# Fitting a minibinder to a cysteine hydrolase

An exposed strand edge poses two chemical problems at once. Its backbone needs hydrogen-bond partners in the proper geometry, while the nonpolar side chains around it need cover from water. The target here, a cysteine hydrolase family protein from *Pseudomonas aeruginosa*, adds a third, since acidic residues border the site.

Target sequence: MDELLWAHDIETLLIAGATTSGVVLTTVRQAFDLDYQLVVLRDGCVDGDAELHDYLMARVISDHATITEIDEVAKTLRM

The starting design was an 81-residue minibinder that paired its second strand with the target's edge and spread its helices and loops over the surrounding surface.

Starting sequence: SLSLRMRVDKPDPFEPDLDADDPRMQRAAQKLLDLPRETGAVAPVRTVAAFIELMRRGRPFRFAVIDEDGSPPPDLEIEAQ

Here is the predicted structure of the unmutated complex.
Amino acid sequence: MDELLWAHDIETLLIAGATTSGVVLTTVRQAFDLDYQLVVLRDGCVDGDAELHDYLMARVISDHATITEIDEVAKTLRM
Amino acid sequence: SLSLRMRVDKPDPFEPDLDADDPRMQRAAQKLLDLPRETGAVAPVRTVAAFIELMRRGRPFRFAVIDEDGSPPPDLEIEAQ
């Protein structure tokens, strides 16, 4: 992480990318250990194995982060 | 006001390449492009093609929620979907 910008004043991280089972999962689990409020953007995540993607979102990532969609976050941040 | 700061981290060398033409890749990239546009945030990547290229390299996107005036950001109340 970039210690100058991220660790100083940041409490919430939004996470997305490819693949869900690879770097997304790794990032979620590492950030969880650093006490961030985590949000995973399920419609911003992709995996070549769609069943694995759904399983990980429902059964693993959900225990570490709030899972939502991009439109919901945009509504919250537009305040 | 709140804003987003996007980061692109190191690639995972074990990630398989995904097809750039995969409709799921296209849809996800379009939605990610819309996030800074709908929130007024500054994004270092401005096209669907650029987002797809980063995704194909197995690089996660992290968006930090920050307060532009230097105040600590509030905890967000975000509904699970």

All structures and binding effects here were computed, and only experiments could confirm them.

## Round 1: R24W

Arg24, in the binder's first helix, donated a hydrogen bond to the backbone of target Asp47. Replacing it with tryptophan sharply reduced predicted binding. The variant could not be placed reliably on the target, but a rigid indole may have been unable to reproduce arginine's long, flexible reach.

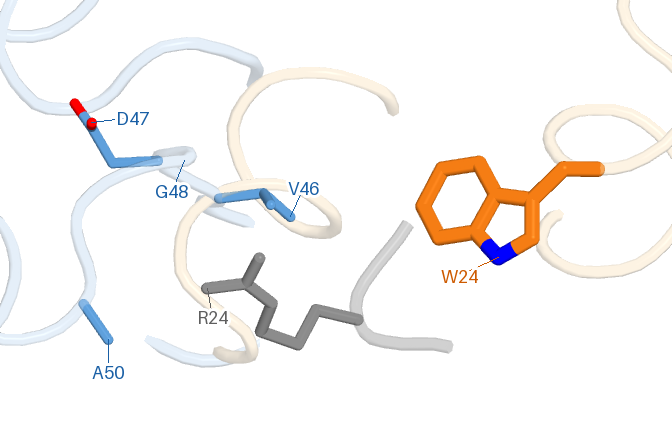
R24W overlaid on the earlier pose near target Val46, Asp47 and Gly48, with the old side chain gray, the new one orange and target residues blue. In every panel, a dashed line is a polar contact in that particular model; only those that persist from model to model count as bonds in the text.

## Round 2: F61Y

On the binder's pairing strand, Phe61 made a backbone hydrogen bond with target Ala16 and rested against Ala16 and Gly17. Tyrosine ranked worse, and its binding position was uncertain. The added hydroxyl perhaps found neither room nor a partner so close to the target's backbone.

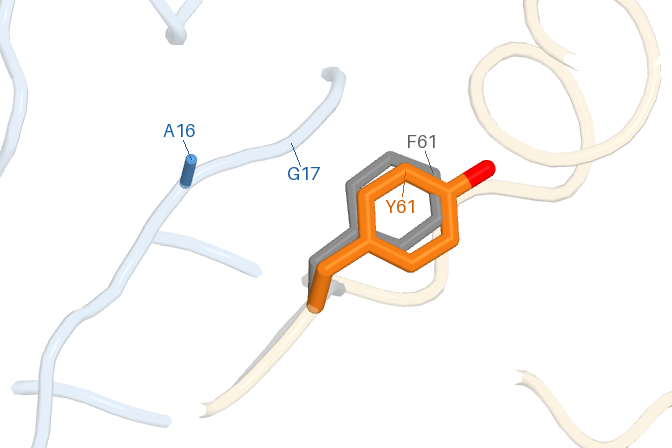
F61Y beside target Ala16 and Gly17.

## Round 3: F61V/A64E

The same Phe61 became valine, while binder Ala64, which touched target Trp6 and Ile10, became glutamate. The pair came out far ahead in the prediction and became the best design so far.

Val61 kept the backbone bond to target Ala16 without the ring's packing, and Glu64 lay against target Leu13. Binder Leu4 also gained contact with target Leu14. Valine's preference for strands may have steadied the pairing, although either substitution could have been responsible.

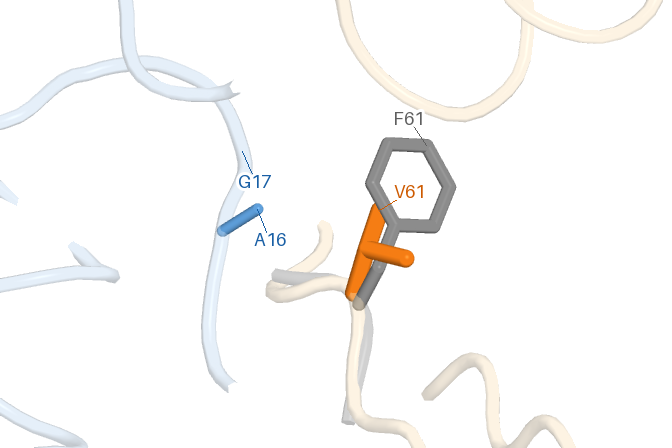
F61V next to target Ala16 and Gly17.

## Round 4: E15R

In the updated binder, loop residue Glu15 hydrogen-bonded to target Thr19 and the backbone of Val23, and touched Gly22 and Val23. Arginine was strongly disfavored by the calculation. It merely leaned on Thr19, and binder Leu18 lost its contact there. Exchanging a hydrogen-bond acceptor for a donor probably loosened the loop.

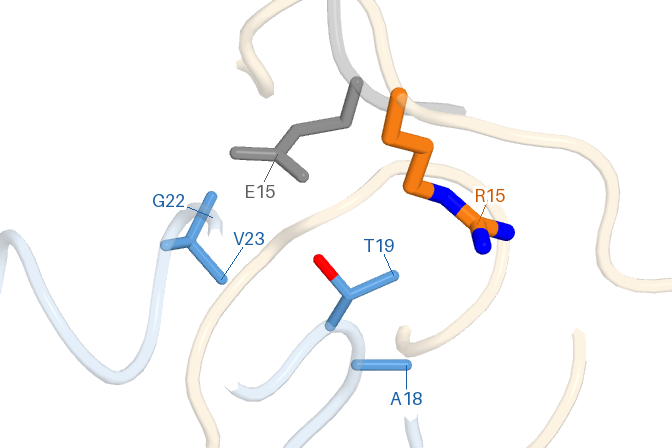
E15R among target Ala18, Thr19, Gly22 and Val23.

## Round 5: L18F/A28S/F63Y

Binder Leu18 covered target Thr19, Val46 and Asp47, Ala28 sat against target Gly44, and Phe63 paired with and packed against target Leu14. Changing all three ranked far worse.

Phe18 retained only Val46, Ser28 bonded to the backbone of target Asp43, and Tyr63 behaved like its predecessor. Binder Glu15 lost its hydrogen bonds, suggesting that the bulkier Phe18 disturbed their shared loop, though that substitution was not tested alone.

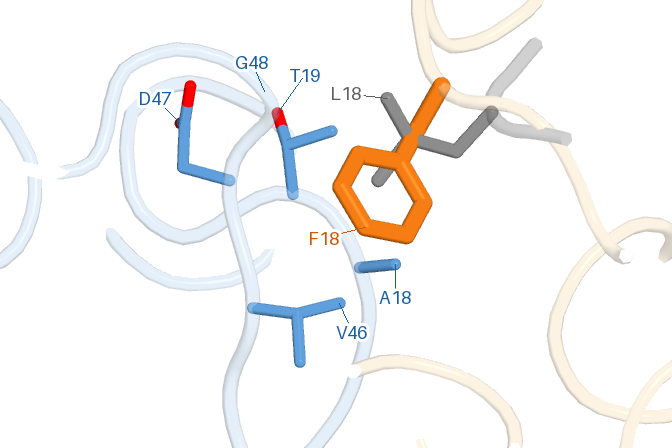
L18F near target Thr19, Val46 and Asp47.

## Round 6: G58L

Gly58, in a binder loop, only grazed target Ala18 and Val23. Leucine was predicted to weaken binding. It found no lasting contact, and binder Glu15 again lost its hydrogen bonds. Glycine may have allowed a backbone shape that leucine could not easily adopt.

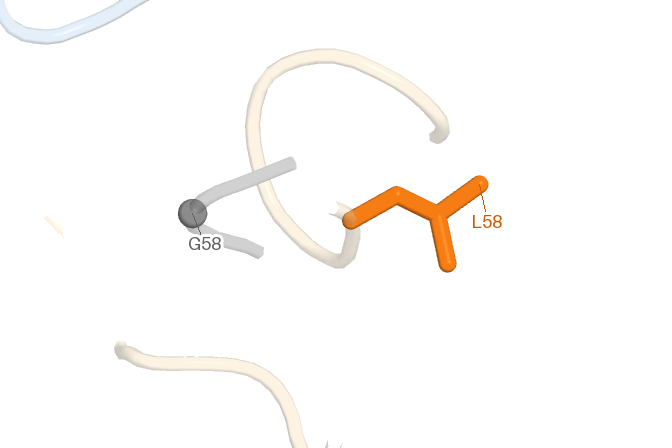
G58L with the old binder overlaid on the new pose and no target residue close enough to draw.

## Round 7: L2I/P72E

Binder Leu2 rested on target Leu77, and binder Pro72 on target Glu11. With isoleucine and glutamate in their places, the design fell far behind in the prediction.

Ile2 scarcely reached Leu77, Glu72 had no stable partner, and binder Arg62 and Glu64 lost their packing against target Thr27 and Leu13. Repulsion from Glu11 was a plausible cause, as were the loss of proline's rigidity and the altered branching at position 2.

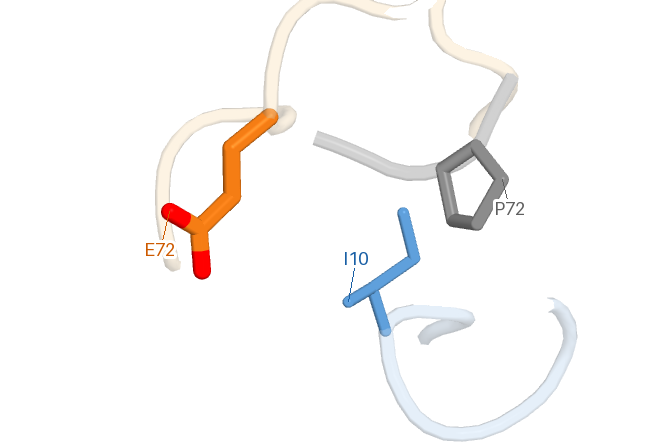
P72E near target Ile10, with the old binder overlaid on the new pose.

## Round 8: P74H

Pro74, in the binder's long terminal loop, lightly brushed target Asp9. Histidine ranked worse. It made no persistent contact, and packing disappeared elsewhere, including between binder Val65 and target Leu14. Proline's ring may have helped to hold the neighboring segments in place.

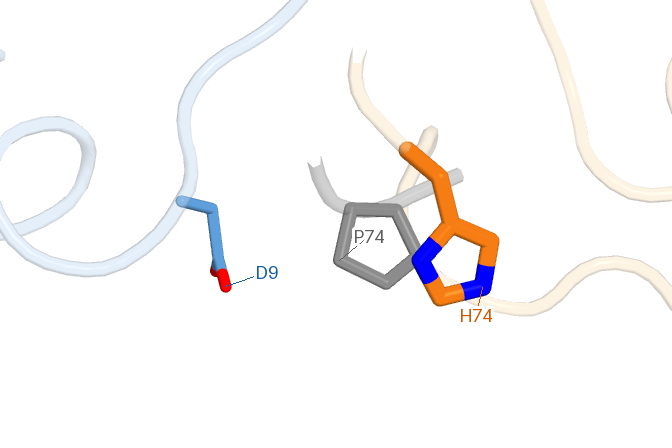
P74H beside target Asp9.

## Round 9: P73V

The adjacent binder residue, Pro73, made only glancing contact with target Ile10. Valine improved predicted binding and was carried forward. It skimmed target Ile10 and Thr12, too small a difference in contacts to explain the gain.

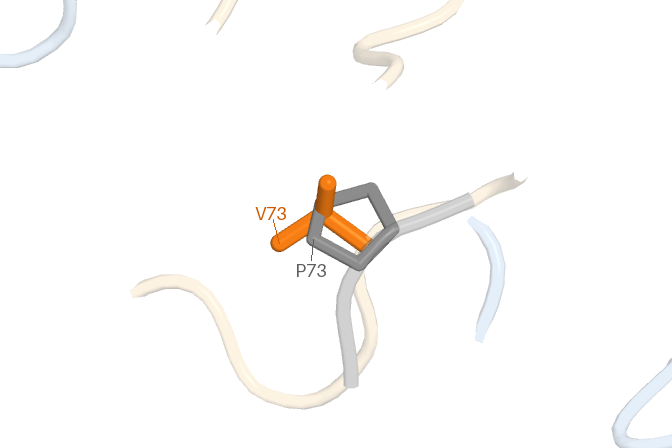
P73V, with no target residue close enough to draw.

## Round 10: D12L/M25L/R62I

Binder Asp12, Met25 and Arg62 touched target Val23, Val46 and Thr27, respectively. The calculation favored the triple substitution, making it the best design so far.

Leu12 covered target Val23 and Thr26, Ile62 bridged target Leu13 and Thr27, and Leu25 hardly reached Val46. Replacing charged groups with hydrocarbon probably suited this patch of leucine, valine and threonine, whose methyl groups offer a nonpolar surface. The individual contributions remained unresolved.

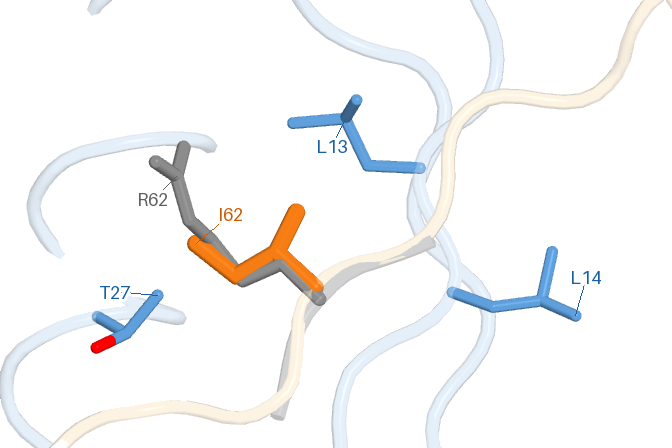
R62I beside target Leu13, Leu14 and Thr27.

## Round 11: L35V/M55K/E64D

Binder Leu35 packed against target Ile70 and Ala74, Met55 lay over target Gly17 and Ala18, and Glu64 now sat near the like-charged target Glu11. Predicted binding dropped steeply with these substitutions, and no dependable pose emerged.

Shortening Leu35 could have left a gap, lysine could have brought charge into a nonpolar contact, and aspartate generally suits strands poorly. Any of these might have contributed.

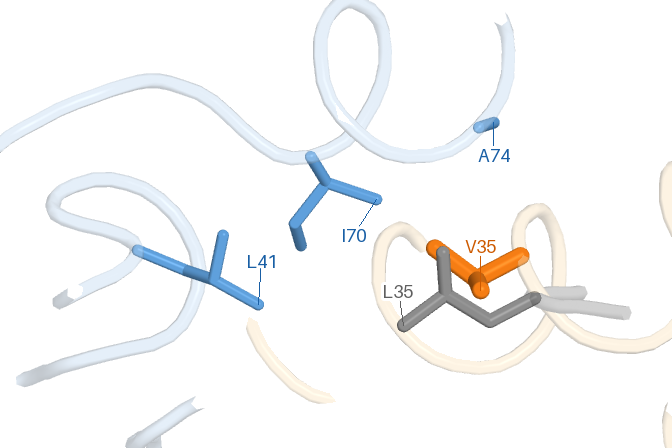
L35V near target Leu41, Ile70 and Ala74.

## Round 12: L2V/P72F

By now, binder Leu2 both touched target Leu77 and shared a backbone hydrogen bond with it, while Pro72 only skirted target Glu11. The variant came out behind in the prediction.

Val2 kept the packing but lost the bond, and Phe72 just grazed target Thr12. Further along, binder Leu76 lost its hydrogen bond to target Gln37. As in round 7, both positions changed together, so either leucine's shape or proline's stiffness may have mattered.

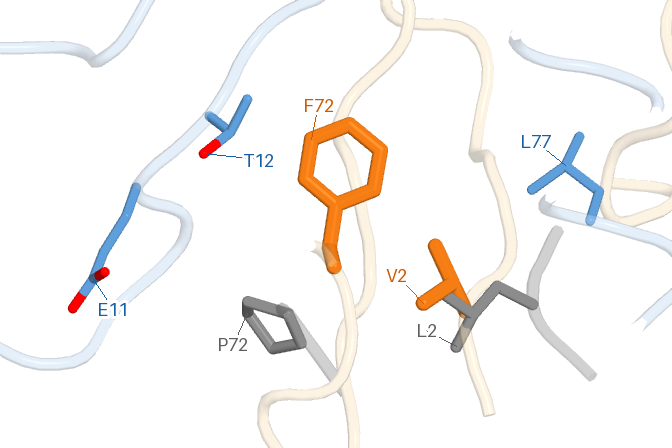
L2V/P72F with target Glu11, Thr12 and Leu77.

## Round 13: P16E/P36V/I78R

Binder Pro16 touched target Ala18, Pro36 touched target Leu77, and Ile78 lay among target Val39, Thr68 and Val73. Predicted binding was essentially unchanged, and the substitutions were not kept.

All three positions gave up most or all of their contact, while binder Glu38 gained a salt bridge to target Arg78. That may have compensated, or the lost packing may have been worth little.

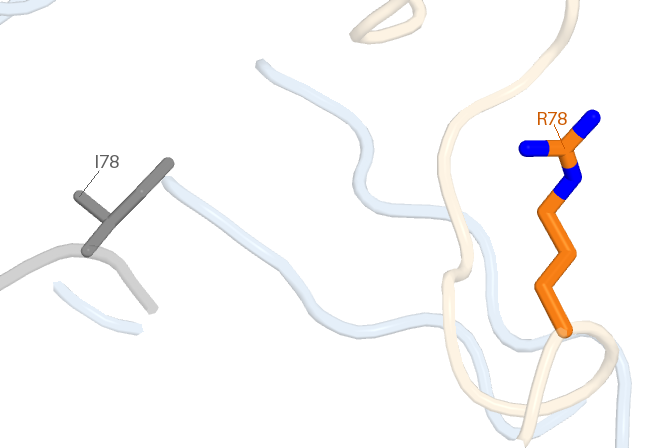
I78R with the old binder overlaid on the new pose and no target residue near enough to show.

## Round 14: I78V

Binder Ile78, still against target Val39, Thr68 and Val73, was shortened to valine. The variant ranked about the same, so isoleucine stayed. Valine preserved those contacts and added target Glu72, suggesting that the missing methyl group was dispensable. New hydrogen bonding between binder Val73 and target Thr12 brought no evident advantage.

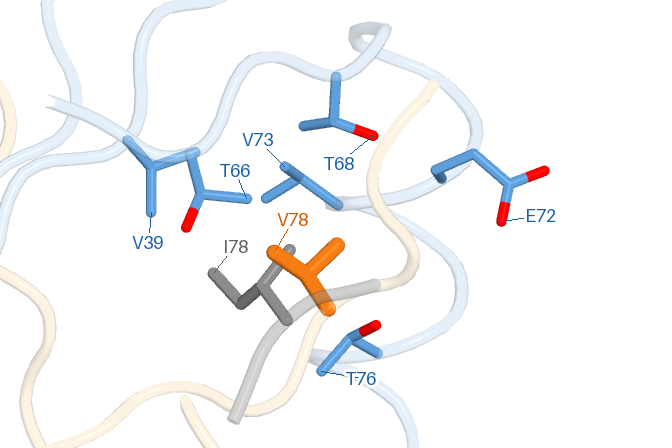
I78V among target Val39, Thr68, Glu72 and Val73.

## Round 15: R59Y/I78F

Binder Arg59, at the fringe of target Val23, became tyrosine, and Ile78, on the patch around target Val39, became phenylalanine. Together they were predicted to strengthen binding, and both were kept.

Tyr59 remained peripheral. Phe78 retained target Val39 and Val73, gave up Thr68, and reached Leu14 and Thr76. Binder Arg7 also formed a salt bridge with target Glu11. The larger ring plausibly covered nonpolar surface that smaller side chains missed, although Tyr59 may have shared the credit.

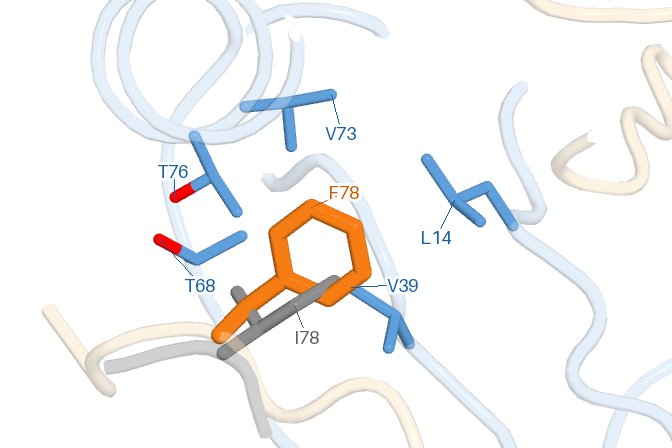
I78F among target Leu14, Val39, Val73 and Thr76.

## Round 16: F63Y

Binder Phe63 held target Leu14 through both backbone pairing and packing. Tyrosine left predicted binding about level and was not adopted. Both interactions survived, so the hydroxyl seemed tolerable here. Although the surrounding design had changed, this pointed toward L18F or A28S as the source of the loss in round 5.

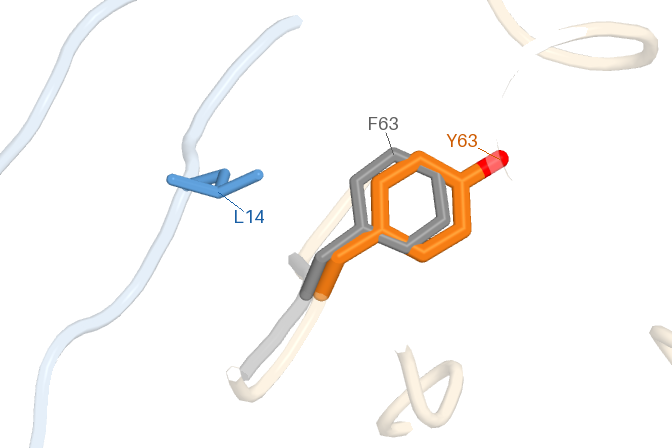
F63Y beside target Leu14.

## Round 17: E77R/E79S

Binder Glu77 lay at the edge of target Thr76, and Glu79 hydrogen-bonded through its backbone to target Thr68. The calculation showed no clear preference, leaving the best design so far in place. Arg77 only brushed target Gln37 and Thr76, while Ser79 kept the bond. Neither side chain appeared to contribute much.

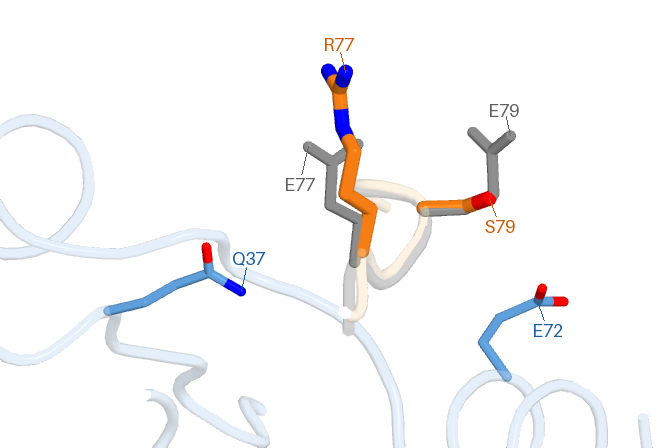
E77R/E79S with target Gln37 and Glu72.

## Round 18: E79S

Binder Glu79, with its backbone bond to target Thr68, was changed to serine alone. This ranked about the same and was not retained. The bond persisted, as might be expected for a main-chain interaction, while the salt bridge from binder Arg7 to target Glu11 disappeared without apparent cost.

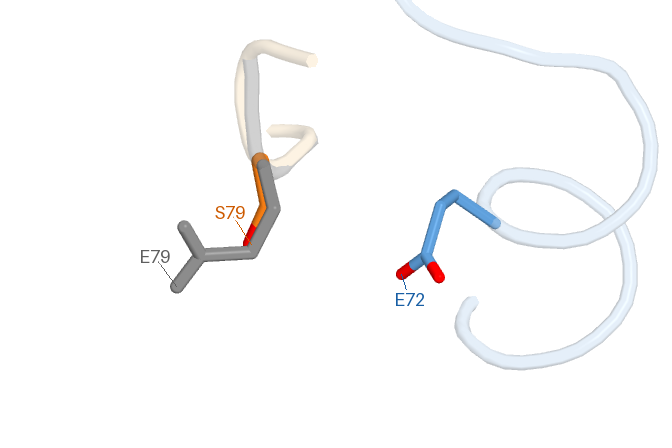
E79S near target Glu72.

## What this target wants from a binder

The best design overall came from round 15 and ranked far better than the start in predicted binding. It carried D12L/M25L/R59Y/F61V/R62I/A64E/P73V/I78F.

Final sequence: SLSLRMRVDKPLPFEPDLDADDPRLQRAAQKLLDLPRETGAVAPVRTVAAFIELMRRGYPVIFEVIDEDGSPVPDLEFEAQ

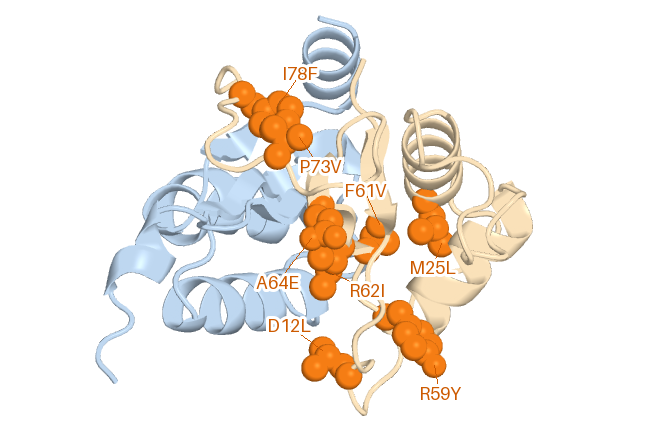
The final complex, with the target pale blue, the binder pale orange and side chains that differ from the start as orange spheres.

The predictions favored a binder strand paired with target Ala16 and Leu14 through positions 61 and 63, with valine at 61, isoleucine at 62 and either phenylalanine or tyrosine at 63. Around it, they favored nonpolar cover: binder Leu12 over target Val23 and Thr26, and binder Phe78 across target Leu14, Val39 and Val73. These gains came in groups, so the evidence supported combinations more firmly than single residues.

The confidently modelled final interface also retained binder Leu2 on target Leu77, Leu18 on target Val46, Leu32 and Leu35 on target Ile70, and Met55 on target Gly17 and Ala18. A small binder Ala28 fitted against target Gly44, and Arg24 supplied a hydrogen bond to the backbone of target Asp47.

In the binder, the calculation disfavored tryptophan at 24, arginine at 15, tyrosine at 61, and the combinations that replaced Leu2 and Pro72, Leu18 and Ala28, or Leu35, Met55 and Glu64. It also preferred keeping Gly58 and Pro74, while favoring valine over Pro73, so even loop residues with little target contact had to be judged one position at a time.